Editing a minibinder against an unannotated freshwater metagenome protein

The target was an unannotated protein from a freshwater metagenome.

Target sequence: MTMLPKTPTEEFEAELNRVLTRLRSMSIEKLSSVDQVFKELSTALLQCSASLGDQAPVALPDIQPRAYVDVITVLAQDLKNAAIDETQLVAGTSALAVARRALP

Starting binder: PTDEEMRASLKQIALGLQFTSIDFTYDDDASDDDKAEAKELISQLDAARKDGDVTVEQLEELLAKAMKFLDRVGVDYSKVT

Predicted complex (target, then binder):
């Protein structure tokens, strides 16, 4: 089971966990310093779930750094619920990997 | 409304409820009743979206209920379509 290739969902969840674990380890002051990484990731996740047609993405309210982990969790779940095929999940996984590499 | 427009509305309101539920976690004044109502509405929207027998009218009633709750707790989603 664990020796088989990961499914797109499993790869998405693995990258998500890496990002969330890194963010959970950060102090509030450090989280404040990564607000641009957060904004780019959250925008990318919303775009992945809304990518059919030319609909405008959902506007995010101002998010406090202490809530970054919770918001990313919600957006990741939304993408998983909205995904019709693996293409959307692969795009979400790529966005998570970009964010992971950009985090200190 | 088209199916696409309805799905966009469901998504926007569901995200609004989720963000409200997160904000309640960091608000010492938020009541347990408001926290529970937000989570219940989230569950109802999710179930209705997956239910093939739910009517457009039932979805619209649920959306109106969720929007009324968001207005009561002071969440402004007026920028949503």
């Amino acid at each position: 089971m664990t020796m088989l290739p990961k499914t797109p969902t499993e790869e998405f969840e693995a990258e998500l966990n890496r990002v969330l674990t890194r963010l959970r380890s950060m102090s509030i002051e450090k989280l404040s310093s990564v607000d641009q990484v957060f904004k780019e990731l959250s925008t990318a996740l919303l775009q992945c779930s809304a990518s059919l047609g030319d609909q405008a993405p959902v506007a995010l309210p101002d998010i406090q750094p202490r809530a970054y982990v919770d918001v990313i969790t919600v957006l990741a779940q939304d993408l998983k619920n909205a995904a019709i095929d693996e293409t959307q999940l692969v795009a979400g996984t790529s966005a998570l990997a970009v964010a992971r590499r950009a985090l200190p | 409304p088209t199916d696409e427009e309805m799905r966009a509305s469901l998504k926007q309101i569901a995200l609004g409820l989720q963000f409200t539920s997160i904000d309640f976690t960091y608000d010492d004044d938020a009541s347990d009743d408001d926290k529970a109502e937000a989570k219940e509405l989230i569950s109802q929207l999710d179930a209705a979206r997956k239910d093939g027998d739910v009517t457009v009218e039932q979805l619209e009633e649920l959306l109106a209920k969720a929007m009324k709750f968001l207005d009561r707790v002071g969440v402004d989603y007026s920028k949503v379509t």

All structures and binding changes described here were predicted by computation, not observed in experiments.

Round 1 made Q18A and F19R together in the binder's first helix, and predicted binding was weaker. Binder Gln18 had rested against target Val74, and binder Phe19 against target Leu60, Pro61 and Leu75. The edited binder could not be placed reliably, so there were no new contacts to read. A charged arginine probably suited that nonpolar patch poorly, though either edit could have contributed. The starting design remained the current lead.

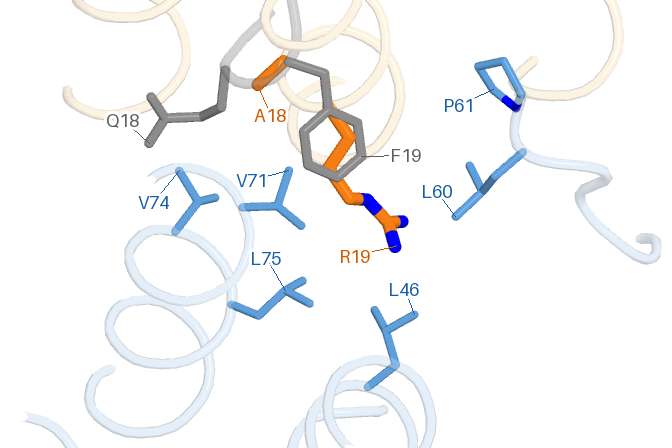
Q18A and F19R near target Leu60, Pro61, Val74 and Leu75, with old side chains in gray, new ones in orange and target residues in blue. In every panel, a dashed line is a polar contact in that particular model; the discussion ignores those that don't recur across predictions.

Round 2 tried S9W, also in the first helix, and predicted binding was essentially unchanged. Neither serine nor tryptophan made lasting contact with the target, so the large ring apparently had nothing to bury itself against. The edit was dropped.

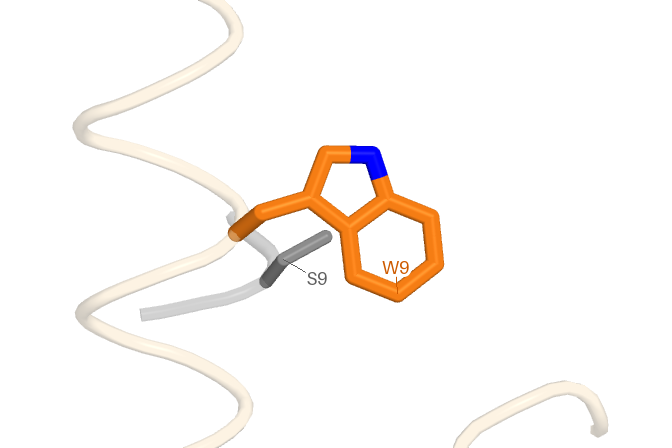
S9W, with no target residue near enough to draw.

Round 3 made E4F near the start of that helix, with a neutral predicted effect. Binder Glu4 had only grazed target Leu52, whereas phenylalanine lay against target Asp54 and Gln55. Binder Val80 also reached target Ala59, while binder Lys11 stopped packing against target Asp78. A polar stretch of loop may offer an aromatic ring little reward. Glu4 stayed.

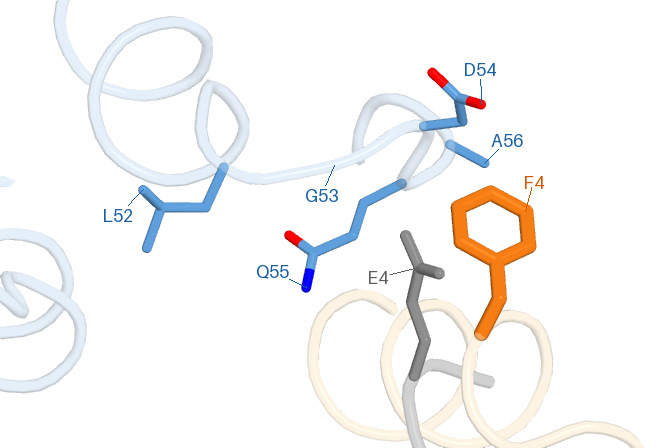
E4F beside target Leu52, Asp54 and Gln55.

Round 4 introduced D23N farther along the first helix, and predicted binding improved. The aspartate had no stable partner, but asparagine hydrogen-bonded to the backbone of target Asp62. Asparagine is nearly the same size, can donate a hydrogen bond and carries no negative charge, which plausibly suited this spot beside an acidic residue. Binder Phe19 also gained contact with target Val74, binder Tyr26 met target Gln64, and binder Tyr77 hydrogen-bonded to the backbone of target Ala59. This design became the current lead.

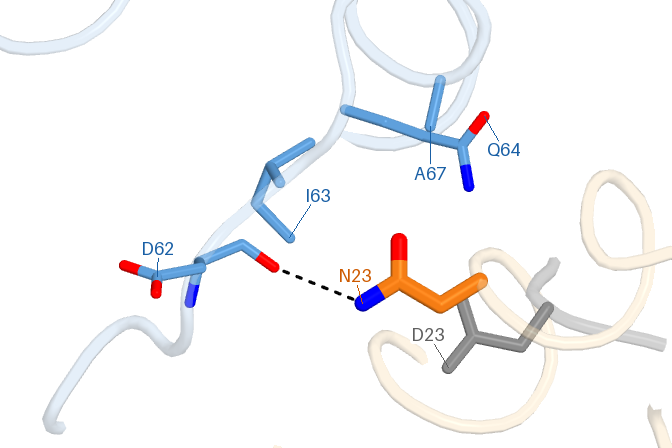
D23N with target Asp62, Ile63, Gln64 and Ala67.

Round 5 tested F19L, which left predicted binding about the same. Leucine kept the ring's contacts with target Pro61, Val71, Val74 and Leu75 but missed Leu60. Binder Leu15, Ile22 and Asn23 picked up packing nearby, while binder Lys11 lost its hydrogen bond to target Ser49 and its salt bridge to target Asp78. The patch seemed to accept a sizeable hydrophobic side chain without needing an aromatic one. Phe19 was retained.

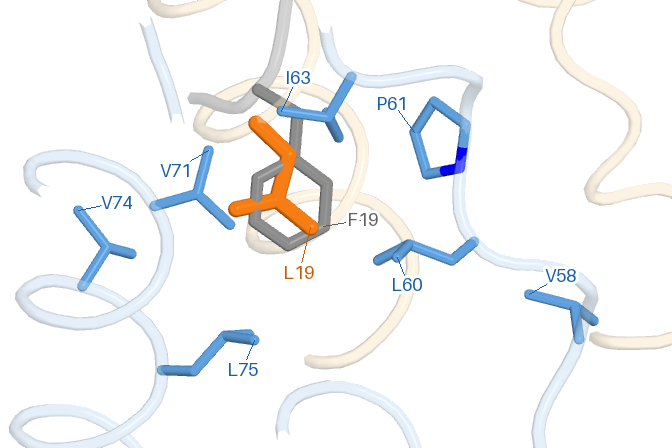
F19L among target Leu60, Pro61, Val71, Val74 and Leu75.

Round 6 made Y26W at the far end of the first helix, and the predicted effect was strongly negative. Tyrosine had packed against target Gln64, Arg66 and Ala67 and hydrogen-bonded to target Asp70. Tryptophan kept most of this and added a hydrogen bond from its backbone to Arg66, but it lost Gln64, and binder Tyr77 lost its bond to target Ala59. The bulkier ring may have shifted how the binder sat, although the contacts hardly account for so large a drop. Tyr26 stayed.

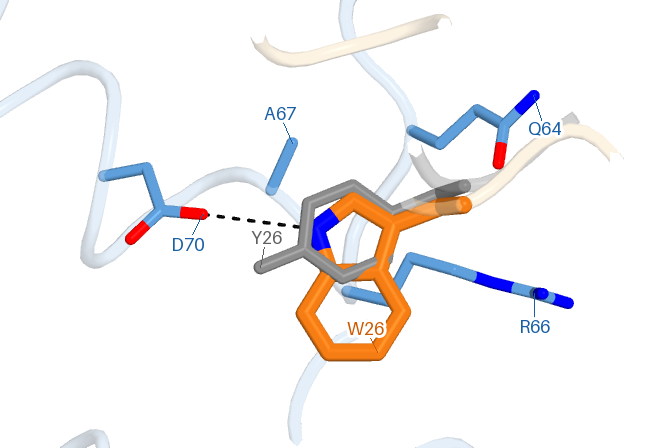
Y26W with target Gln64, Arg66, Ala67 and Asp70.

Round 7 put Y77F into the loop near the binder's C-terminus, and predicted binding was reduced. Tyrosine had touched target Ala59 and hydrogen-bonded to its backbone. Phenylalanine held no persistent contact, and binder Tyr26 came away from target Gln64. Since the two side chains differ only by a hydroxyl, that group probably tethered the loop to the target. The edit was discarded.

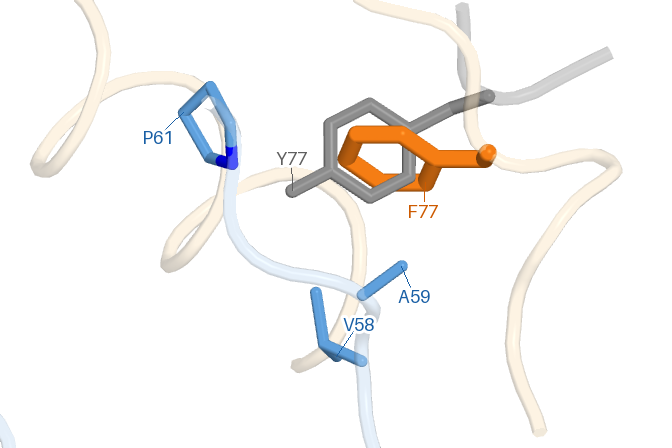
Y77F near target Val58, Ala59 and Pro61.

Round 8 combined E4R and A8E early in the first helix, and predicted binding was effectively unchanged. Both original residues had merely brushed target Gln55. Binder Arg4 now leaned on target Leu52, while binder Glu8 hydrogen-bonded to target Ser51 and packed against Gln55. Polar contacts at an interface's edge compete with water, which may be why these brought no net gain. Neither edit was kept.

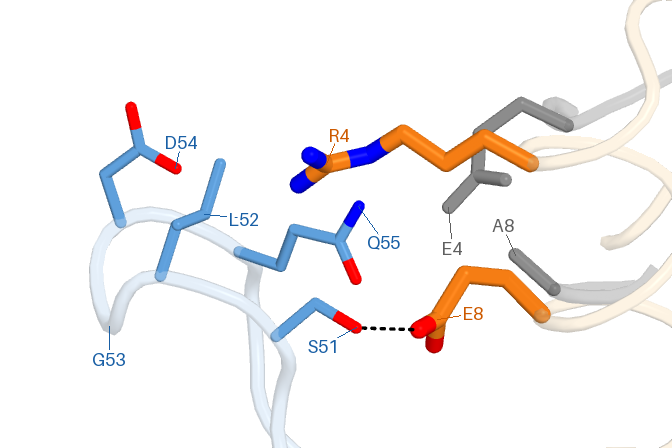
E4R and A8E beside target Ser51, Leu52 and Gln55.

Round 9 tried Y77W, and the predicted effect was negative. Tryptophan only skimmed target Val58 and Ala59, without the tyrosine's bond to the backbone. Binder Lys79 gained contact with Ala59, but binder Tyr26 again lost target Gln64. Tryptophan can donate a hydrogen bond, but presumably not from where the hydroxyl had been. The current lead stood.

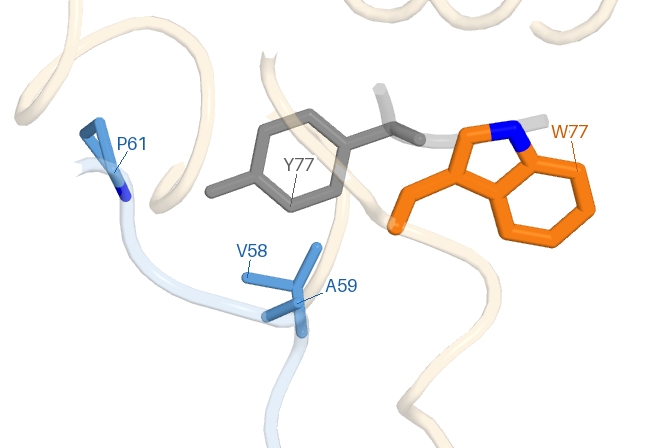
Y77W near target Val58, Ala59 and Pro61.

Round 10 tested Y77R and gave weaker predicted binding. Arginine found no regular partner to replace target Ala59, and binder Gln12 lost its packing against target Val58. Length and hydrogen-bond donors were apparently no substitute for a hydroxyl held on a rigid ring. Tyr77 was retained.

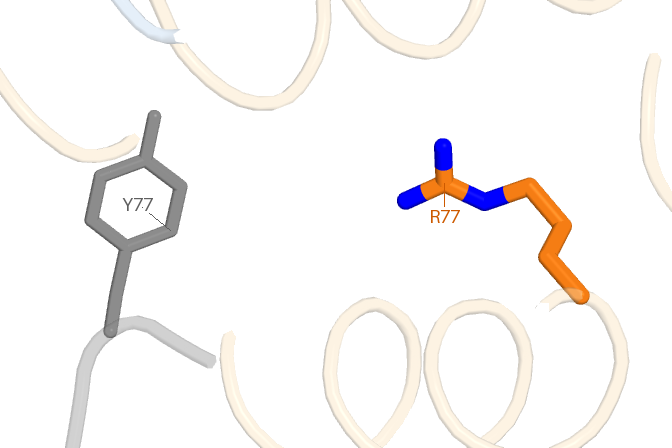
Y77R, with the old binder overlaid on the new pose and no target residue near enough to draw.

Round 11 made Q12L in the first helix, with no appreciable change in predicted binding. Glutamine had packed against target Val58, while leucine made only glancing contact with Val58 and target Leu52. The more hydrophobic side chain probably gained nothing because it did not settle against either. Gln12 stayed.

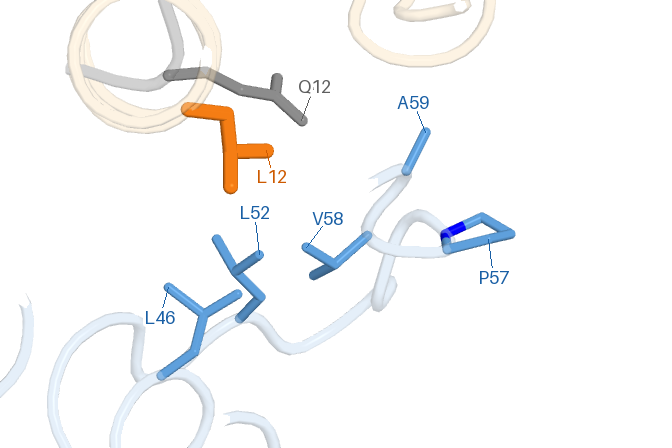
Q12L with target Leu52, Pro57, Val58 and Ala59.

Round 12 paired E4L with N23Q, and predicted binding was reduced. Binder position 4 traded a faint contact with target Gln55 for equally faint ones with target Ser51 and Leu52. Binder Gln23 still bonded to the backbone of target Asp62, but the contacts that binder Phe19, Tyr26 and Tyr77 had gained with D23N all disappeared. That pattern suggested the longer amide had nudged the binder out of position, though this round could not separate the edits. Both were dropped.

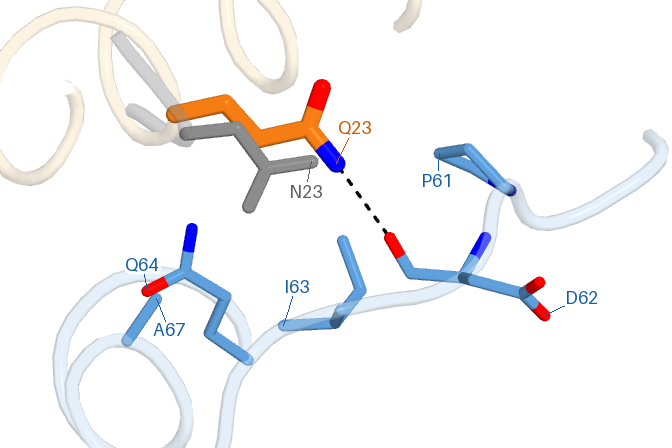
N23Q with target Asp62, Ile63 and Gln64.

Round 13 introduced T20I in the first helix, and predicted binding was much stronger. Neither threonine nor isoleucine touched the target consistently. Elsewhere, binder Gln12 exchanged its packing against target Val58 for a hydrogen bond to that residue's backbone, and binder Val80 came to rest against Val58. These contacts do not explain the size of the gain, though a more hydrophobic side chain next to binder Phe19 may have helped seat the helix. The current lead now carried D23N and T20I.

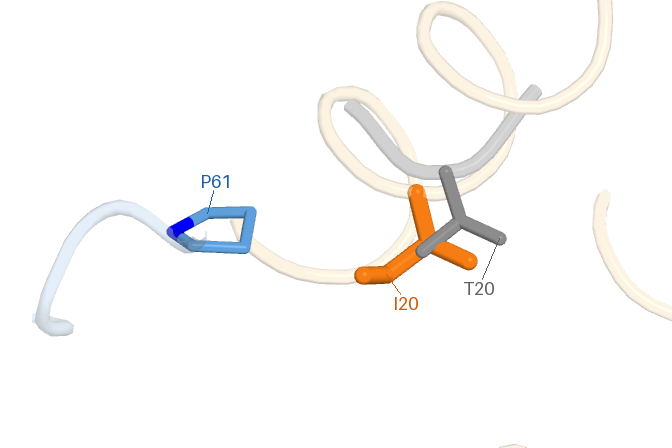
T20I near target Pro61.

Round 14 combined N23S and Y77F, and predicted binding fell sharply. Neither new residue stayed in contact with the target, so the hydrogen bonds to the backbones of target Asp62 and Ala59 were both gone. Binder Gln12 and Leu15 also lost their hold on target Val58. Serine was probably too short to reach, but Y77F had already been unfavorable alone, and the share due to each was unclear. Neither was carried forward.

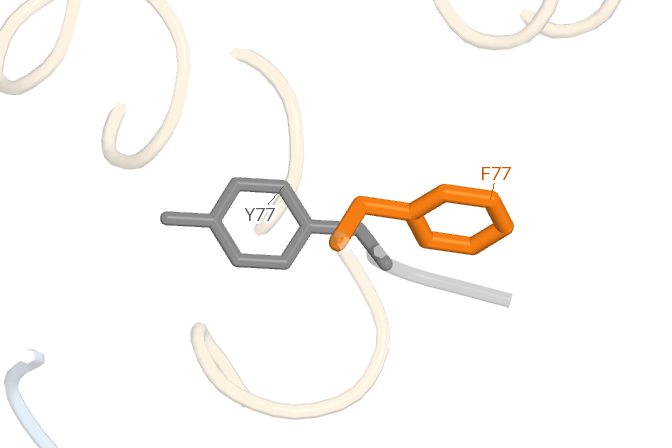
Y77F, with the old binder superimposed on the new pose and no target residue close enough to show.

Round 15 made S9W on the current lead, and the predicted effect was negative. Serine and tryptophan each just grazed target Gln55, and binder Val80 lost contact with target Val58. The local contacts offered no clear cause. An edit that had been neutral in the starting design carried a cost in this one, and Ser9 stayed.

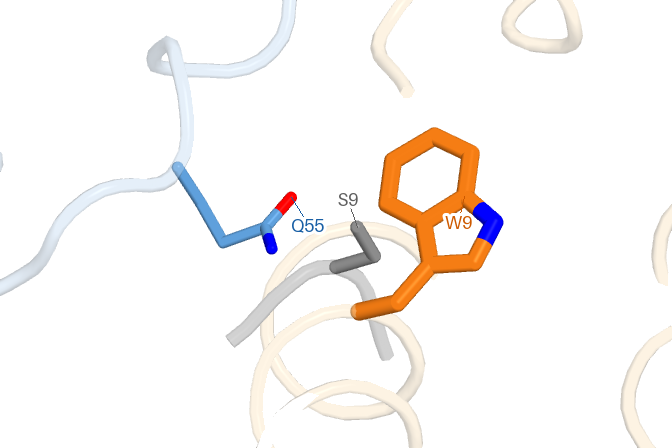
S9W beside target Gln55.

Round 16 paired L15A in the first helix with T81N at the binder's C-terminus, and predicted binding improved. Leucine had lain against target Val58 and Asp78, whereas alanine touched only Val58. Binder position 81 had no lasting contact before or after. Binder Gln12 moved its hydrogen bond to the backbone of target Ala56 and packed against Val58 again, and binder Asn23 gained a bond to the backbone of target Gln64. Binder Lys11 lost its salt bridge to Asp78, and binder Gln18 left target Val74. The binder seemed to have traded contact with the target's helix for a closer fit to its loop, though this round alone could not credit either edit. Both joined the current lead.

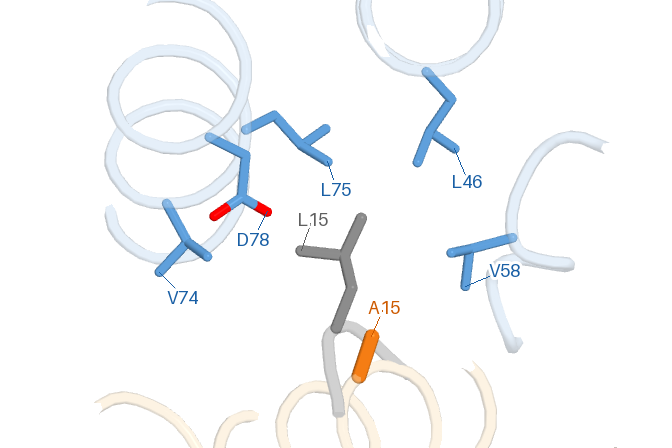
L15A among target Val58, Val74, Leu75 and Asp78.

Round 17 made the reverse edit A15L while keeping binder Asn81, and predicted binding was far weaker. Leucine met target Asp78 instead of Val58, the salt bridge from binder Lys11 returned, and binder Ile22 touched target Val71. However, binder Phe19 lost target Val74, binder Asn23 lost its bond to the backbone of target Gln64, and binder Tyr26 slipped off Gln64. This isolated position 15 and pointed to alanine as the likely source of the previous gain, perhaps because a small side chain let the helix lie closer to the target's loop. Ala15 was kept.

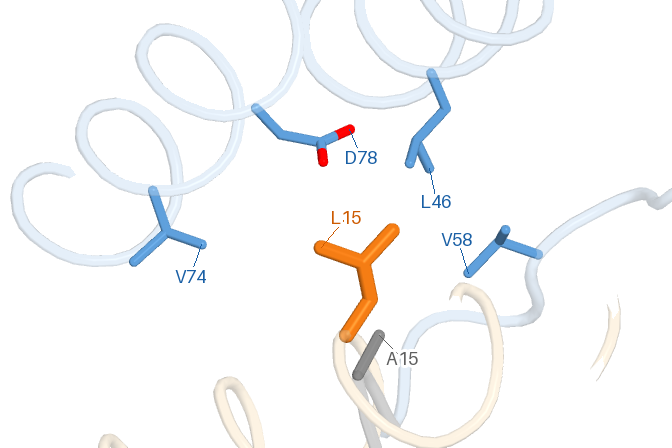
A15L with target Val58, Val74 and Asp78.

Round 18 tested N23Q alone, and predicted binding was greatly reduced. Asparagine had packed against target Ile63 and Gln64, bonding both to the backbone of Gln64 and to that residue through its own backbone. Glutamine bonded to the backbones of target Asp62 and Gln64 and still touched Ile63, but neither it nor binder Tyr26 packed against Gln64. As round 12 had suggested, one extra methylene seemed to spoil the surrounding fit even when hydrogen bonds formed. The edit was rejected.

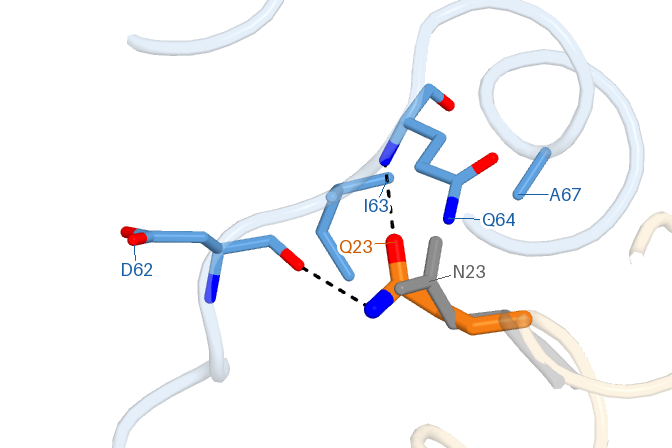
N23Q beside target Asp62, Ile63, Gln64 and Ala67.

The best design overall came from round 16. It carried L15A, T20I, D23N and T81N, had a confidently modelled interface, and was predicted to bind much more strongly than the starting binder.

Final binder: PTDEEMRASLKQIAAGLQFISINFTYDDDASDDDKAEAKELISQLDAARKDGDVTVEQLEELLAKAMKFLDRVGVDYSKVN

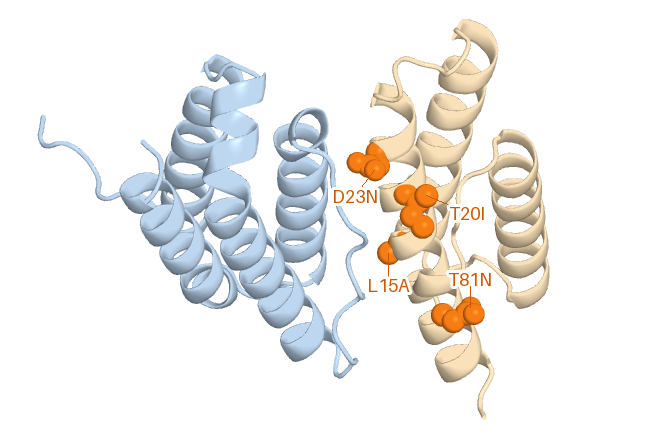
The whole final complex, with the target in pale blue, the binder in pale orange and side chains that differ from the start as orange spheres.

For this target, the predictions favored a binder helix lying close along the target's loop from Gln55 to Gln64, with a hydrophobic center. Binder Phe19 supplied that center, against target Val58, Leu60, Pro61, Val71, Val74 and Leu75, and leucine served about as well when tried. Around it, the binder did best with a small alanine at 15 facing Val58 and an isoleucine at 20, which rested on Pro61 in the final model.

The favored polar side chains had the reach to fit their partners closely: binder Asn23 at the backbone of target Gln64, and binder Tyr26 bonded to target Asp70 while packing against Gln64, Arg66 and Ala67. Binder Tyr77 beat every replacement, probably through its hydroxyl, although it was not among the final model's main contacts. Binder Ala8 and Gln12 added hydrogen bonds to the target's loop. Salt bridges joined binder Asp28 to target Arg66 and binder Arg49 to target Asp78, with binder Asp46 close enough to repel Asp78, but those charged positions went untested.

The predictions argued against leucine at binder position 15, aspartate or glutamine at 23, tryptophan at 9 or 26, and removal of the hydroxyl at 77. Arginine at 19 and serine at 23 also looked unfavorable, though each was tried only alongside another edit. Extra contacts from positions 4 and 8 earned nothing, and the predicted gains came from modest changes of size and polarity along the middle of the interface.